# Designing a minibinder for a Bacillus DUF2314 protein

Our target is a DUF2314 domain-containing protein from Bacillus, and this sequence may be just one domain of it.

Target: MTWYLDNVYELNKEAPYTFYLPSSEVLEKLKVGDLVKLIFVSKNEEEDGFNGERMWVEIIERNEKKFVGELSNEPYRLDLKIGDKISFGMENICGARRSRVSNAGA

Starting minibinder, 74 residues: MKYLRVNGYILAVYYSDGKVIIEPADEKLLKKINGDGKRIIPADVSYKEIIKEIYELYRKNGLSKRILDVEWLD

The site combines a target strand, Gly52 to Arg54, with loops carrying Asp48, Phe50 and Tyr76. The binder pairs its fifth strand with that strand and rests its second helix against the loops. Every structure and binding outcome here is computed, and none is measured.

## 1. Position 56

We begin with lysine in place of the binder's Glu56, and the predicted hold on the target tightens. Neither side chain keeps a steady contact, so any effect is probably indirect. Elsewhere, binder Lys52 now meets target Asp48 and binder Arg66 forms a salt bridge with target Asp6, while binder Tyr47 leaves target Glu74. This candidate becomes the running best.

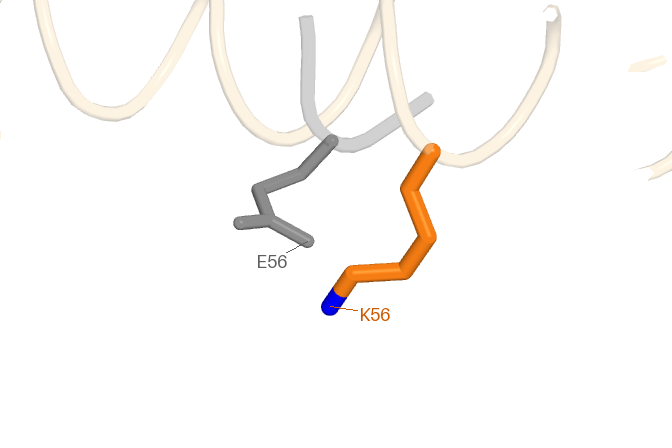
Lysine in place of Glu56, with the old side chain gray and the new one orange; target residues, blue in these close-ups, are too distant to appear. Here and below, any dashes link polar atoms that lie close in one sampled model; the text goes by what most predictions agree on, which may be fewer bonds.

## 2. Position 48

Next comes tyrosine in place of the binder's Lys48, a large predicted regression from the running best. The lysine only grazes target Tyr76 and Arg77, yet the candidate has no reliable placement on the target. Such light contacts explain little, though a rigid ring may fit poorly here.

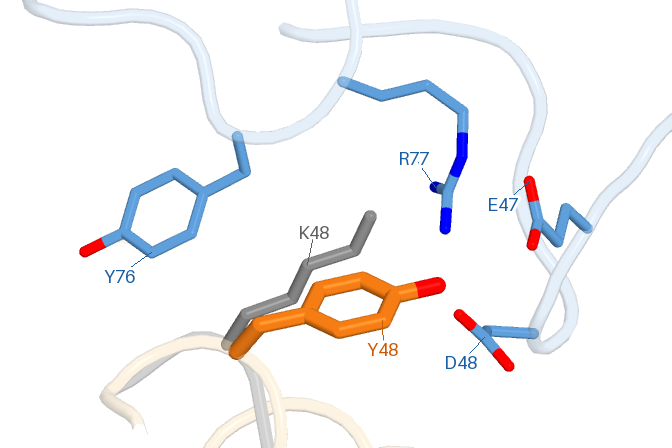
Tyrosine in place of Lys48, overlaid on the earlier pose, near target Asp48, Tyr76 and Arg77.

## 3. Position 51

With aspartate in place of the binder's Ile51, the computed call is far worse. Isoleucine rests against target Tyr76, and with aspartate the binding arrangement becomes uncertain. We can infer that a short, charged group is a poor substitute for hydrocarbon beside that ring.

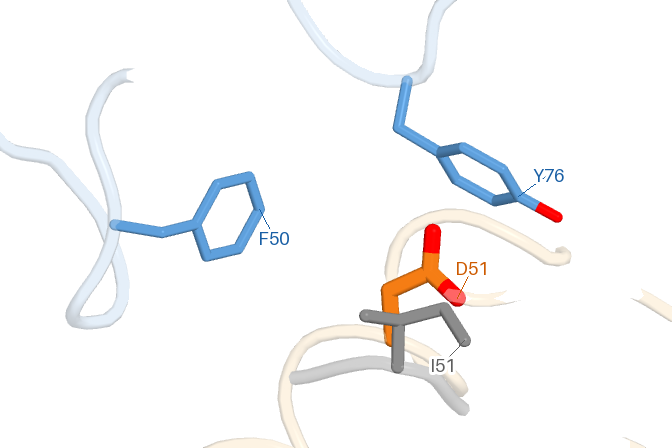
Aspartate in place of Ile51, overlaid on the earlier pose, near target Phe50 and Tyr76.

## 4. Positions 66 and 67

Giving the binder aspartate in place of Arg66 and methionine in place of Ile67 sharply decreases its predicted affinity. Arginine bridges to target Asp6, while isoleucine nestles against target Ile39, Gly52 and Glu53. No convincing complex emerges, and either the reversed charge or the altered shape could be responsible.

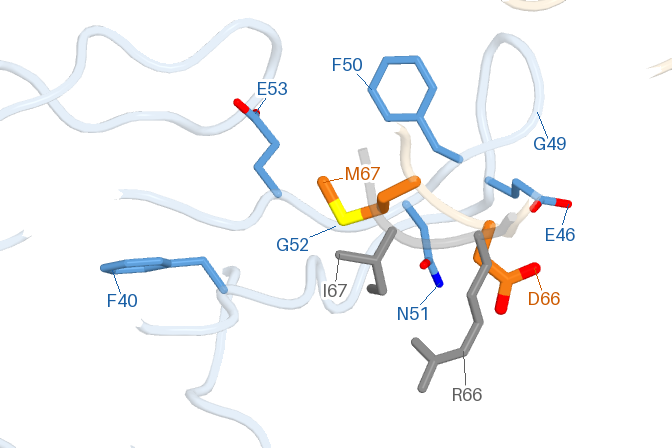
Aspartate in place of Arg66 and methionine in place of Ile67, overlaid on the earlier pose, near target Glu46 and Gly49 through Glu53.

## 5. Position 68

Now take glutamine in place of the binder's Leu68. The modelled hold is much looser. Leucine does two jobs: its backbone hydrogen-bonds with target Gly52 and Arg54, and its side chain lies against target Phe50 and Tyr76. Glutamine leaves the docking unresolved, perhaps because a polar amide suits those rings poorly.

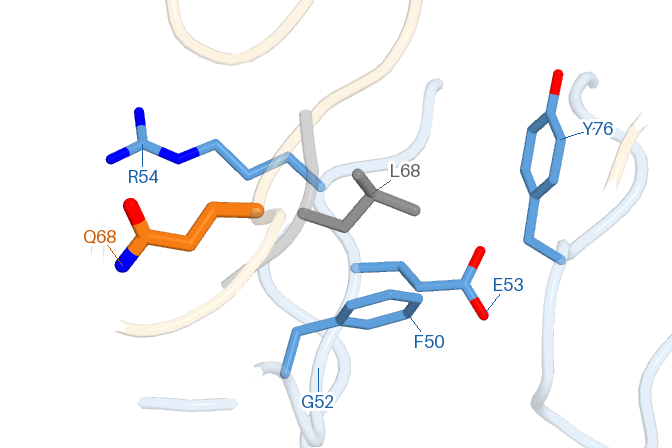
Glutamine in place of Leu68, overlaid on the earlier pose, near target Phe50, Gly52, Arg54 and Tyr76.

## 6. Positions 65 and 66

Arginine in place of the binder's Lys65, with leucine in place of its Arg66, is a predicted step back from the running best. Lys65 only brushes target Gly49 and Phe50, and leucine cannot reproduce the salt bridge to target Asp6. The candidate's position is uncertain, and we cannot separate the two edits.

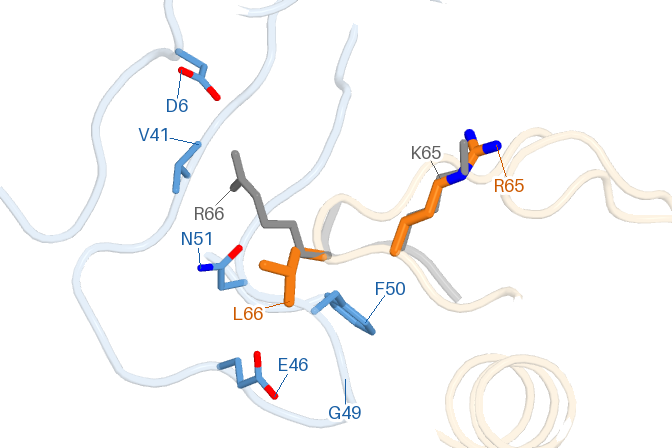
Arginine in place of Lys65 and leucine in place of Arg66, near target Asp6, Gly49, Phe50 and Asn51.

## 7. Position 66

For glutamate in place of the binder's Arg66, the computed verdict is worse. The backbone hydrogen bonds to target Asn51 and Gly52 survive, but the salt bridge to target Asp6 goes, as does binder Lys52's contact with target Asp48. Because this edit comes alone, it suggests that negative charge is unwelcome beside these acidic residues.

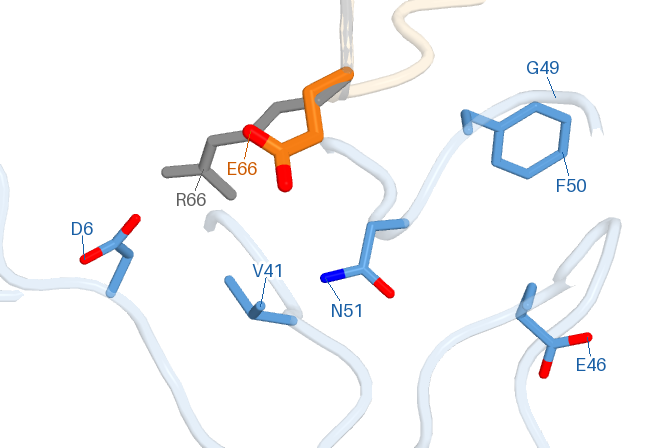
Glutamate in place of Arg66, near target Asp6, Glu46 and Asn51.

## 8. Positions 48 and 71

Introducing asparagine in place of the binder's Lys48 and lysine in place of its Glu71 greatly lowers predicted affinity, leaving no dependable pose. Glu71 forms a salt bridge with target Arg97, which lysine would be expected to repel. But the light touch of Lys48 on target Tyr76 and Arg77 may matter too.

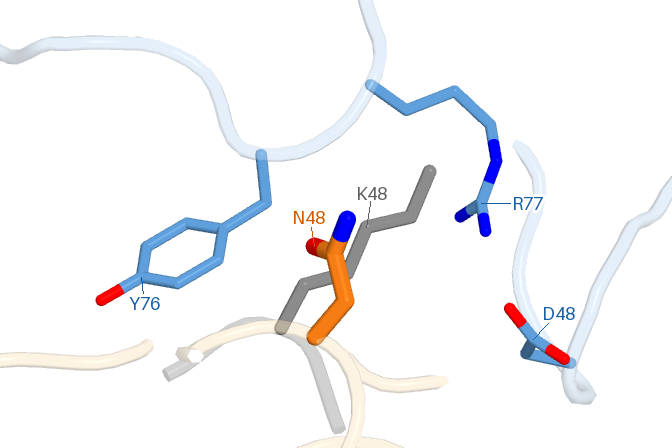
Asparagine in place of Lys48, overlaid on the earlier pose, near target Asp48, Tyr76 and Arg77.

## 9. Positions 59 and 68

Here the binder gets valine in place of Arg59 and phenylalanine in place of Leu68. Its predicted grip is far looser, with no settled orientation. Valine cannot make arginine's hydrogen bond to the backbone of target Asp48. Phenylalanine stays hydrophobic but might crowd target Phe50 and Tyr76.

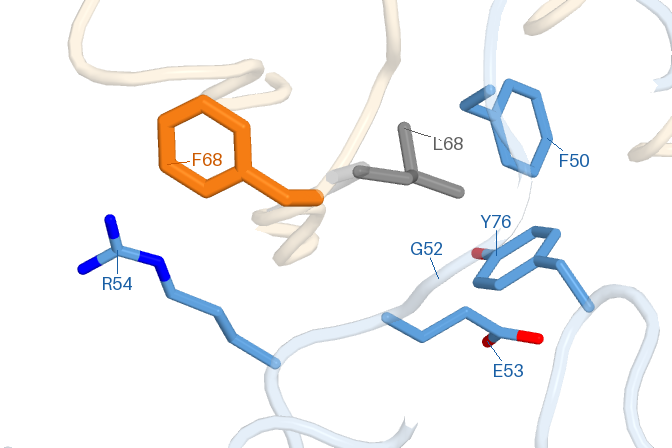
Phenylalanine in place of Leu68, overlaid on the earlier pose, near target Phe50, Glu53 and Tyr76.

## 10. Positions 51 and 59

Leucine in place of the binder's Ile51, with asparagine in place of its Arg59, falls far behind the running best in the prediction. Leucine changes the shape presented to target Tyr76, and asparagine may be too short to reach target Asp48. Without a trustworthy complex, both explanations remain open.

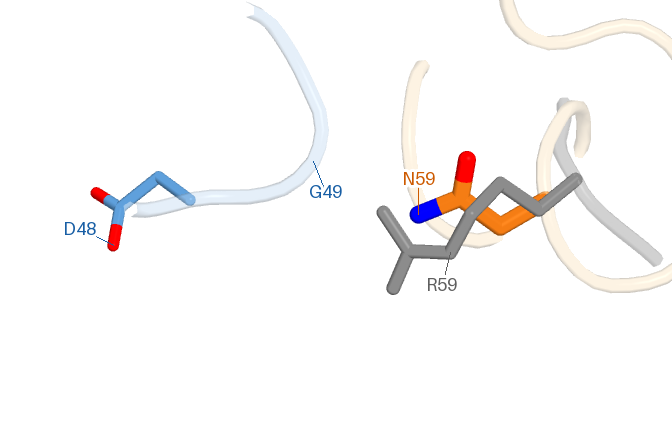
Asparagine in place of Arg59, near target Asp48 and Gly49.

## 11. Positions 64 and 66

With leucine in place of the binder's Ser64 and lysine in place of its Arg66, the computed call is better. Leucine lightly touches target Phe50, where serine has no steady partner. Lysine keeps the backbone bonds and the positive charge but loses the salt bridge to target Asp6, so that bridge appears dispensable.

Along the binder's helix, Tyr47 regains target Glu74, Ile51 reaches target Phe50, and Tyr55 meets target Asp48 as Lys52 and Arg59 release it. We cannot credit either edit alone, and both pass into the running best.

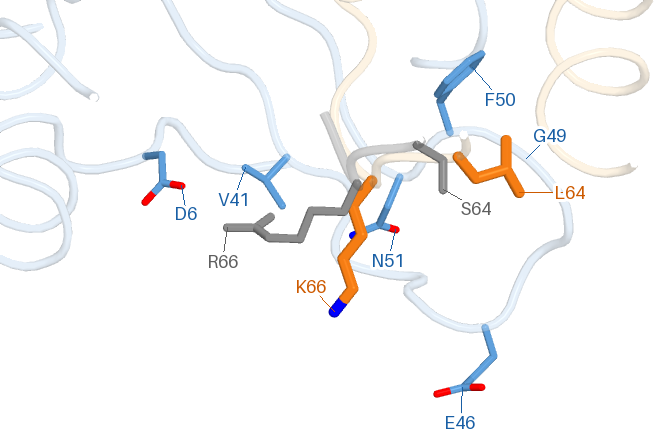
Leucine in place of Ser64 and lysine in place of Arg66, near target Asp6, Phe50 and Asn51.

## 12. Positions 51 and 64

Putting lysine in place of the binder's Ile51 and isoleucine in place of its Leu64 cuts predicted affinity steeply. Ile51 now lies against target Phe50 and Tyr76, and Leu64 skims Phe50. The candidate finds no clear seat. Charge beside the rings is a plausible cause, although the second edit may contribute.

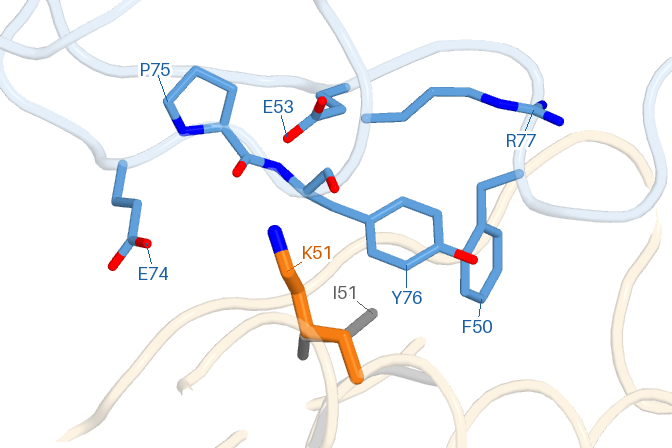
Lysine in place of Ile51, overlaid on the earlier pose, near target Phe50, Glu74 and Tyr76.

## 13. Positions 16 and 68

Consider lysine in place of the binder's Ser16 and isoleucine in place of its Leu68. The expected hold is much weaker, and the placement unreliable. Ser16, on the second strand, has no lasting target contact, whereas Leu68 fits against target Phe50, Glu53 and Tyr76. Leucine's exact shape may matter, though Lys16 could also disturb the fold.

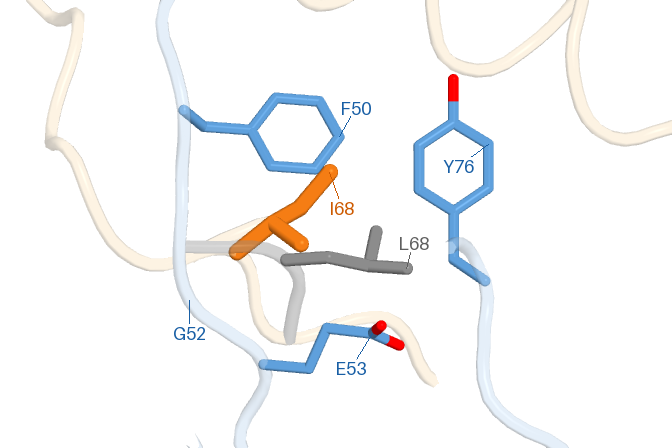
Isoleucine in place of Leu68, near target Phe50, Gly52, Glu53 and Tyr76.

## 14. Position 55

Arginine in place of the binder's Tyr55 is a predicted improvement on the running best. Tyrosine lies along target Asp48, Gly49 and Phe50, hydrogen-bonding to the Gly49 backbone. Arginine bonds to the Asp48 backbone instead and contacts both Phe50 and Tyr76. Meanwhile, binder Ile67 gains target Asn51, and binder Ile51 loses Phe50.

A long side chain with a positive tip seems to suit this aromatic and acidic patch, despite the like charge of target Arg77 nearby. We keep the edit.

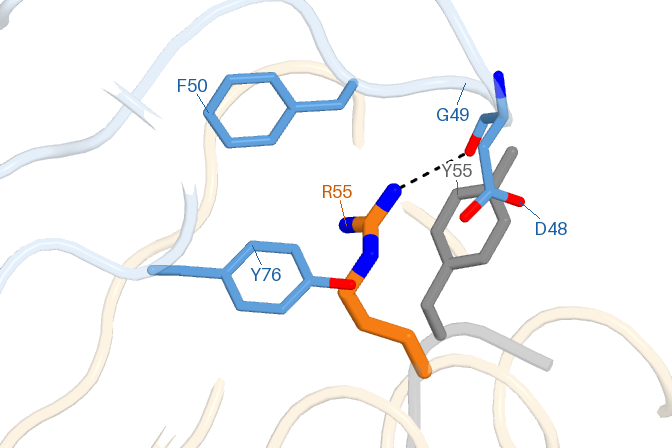
Arginine in place of Tyr55, near target Asp48, Gly49, Phe50 and Tyr76.

## 15. Positions 49 and 74

For aspartate in place of the binder's Glu49 and asparagine in place of its Asp74, the computed verdict is better. One sits on the second helix and the other at the chain's end. Neither touches the target steadily before or after, so contacts do not explain the gain. Both join the running best.

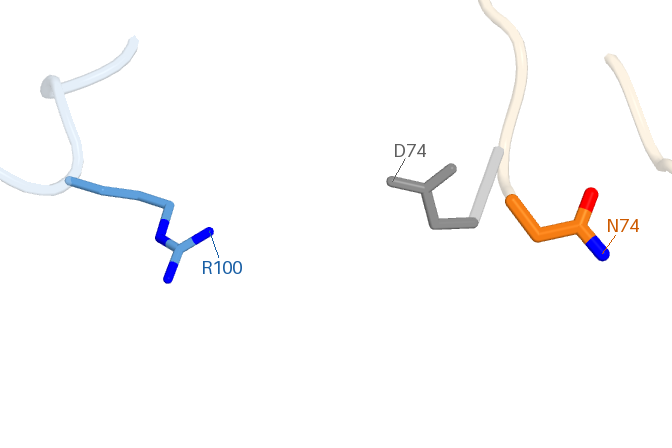
Asparagine in place of Asp74, near target Arg100.

## 16. Positions 16 and 60

Introducing valine in place of the binder's Ser16 and glutamate in place of its Lys60 strongly decreases predicted affinity, and no credible pose remains. Neither original residue has a persistent target partner, so the contacts give us no reason for the loss.

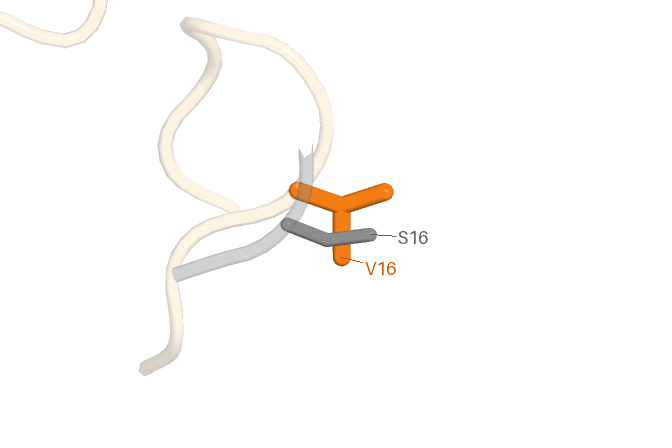
Valine in place of Ser16, with no target residue close enough to draw.

## What the target wants

The best design overall is candidate 15, carrying Asp49, Arg55, Lys56, Leu64, Lys66 and Asn74. It is predicted to bind far better than the start, with a confidently modelled interface.

Final sequence: MKYLRVNGYILAVYYSDGKVIIEPADEKLLKKINGDGKRIIPADVSYKDIIKEIRKLYRKNGLLKKILDVEWLN

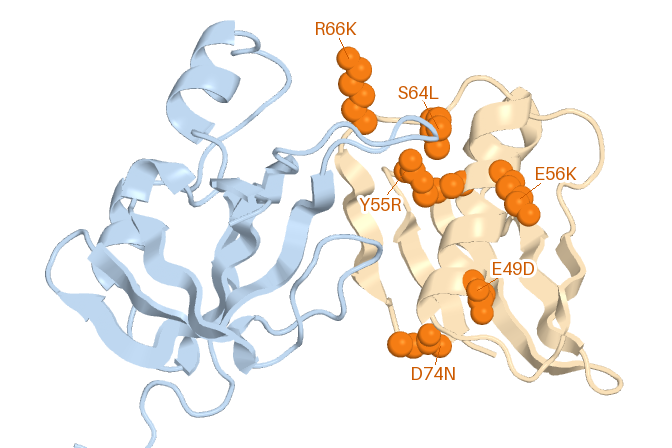
The final complex, with the target pale blue, the binder pale orange and side chains that differ from the start as orange spheres.

The predictions favor backbone pairing from binder positions 66 and 68 to target Asn51, Gly52 and Arg54, with binder Ile67 packed alongside. Against target Tyr76, they favor the hydrophobic Ile51 and Leu68, flanked on the binder by Lys48 and by Tyr47, which meets target Glu74.

Around that core, they favor complementary charges. In the final model, binder Arg55 and Arg59 both form salt bridges with target Asp48, and Arg55 also covers Phe50 and Tyr76. Binder position 66 does best with a positive side chain. Binder Asp69 pairs with target Lys37, and binder Glu71 with Lys37 and Arg97, although neither acid is tested alone.

The single edits argue against tyrosine at binder position 48, aspartate at 51, glutamate at 66 and glutamine at 68. Even hydrophobic swaps at 51, 67 and 68 deserve caution: each comes paired with another edit, but every such candidate is predicted to bind far worse.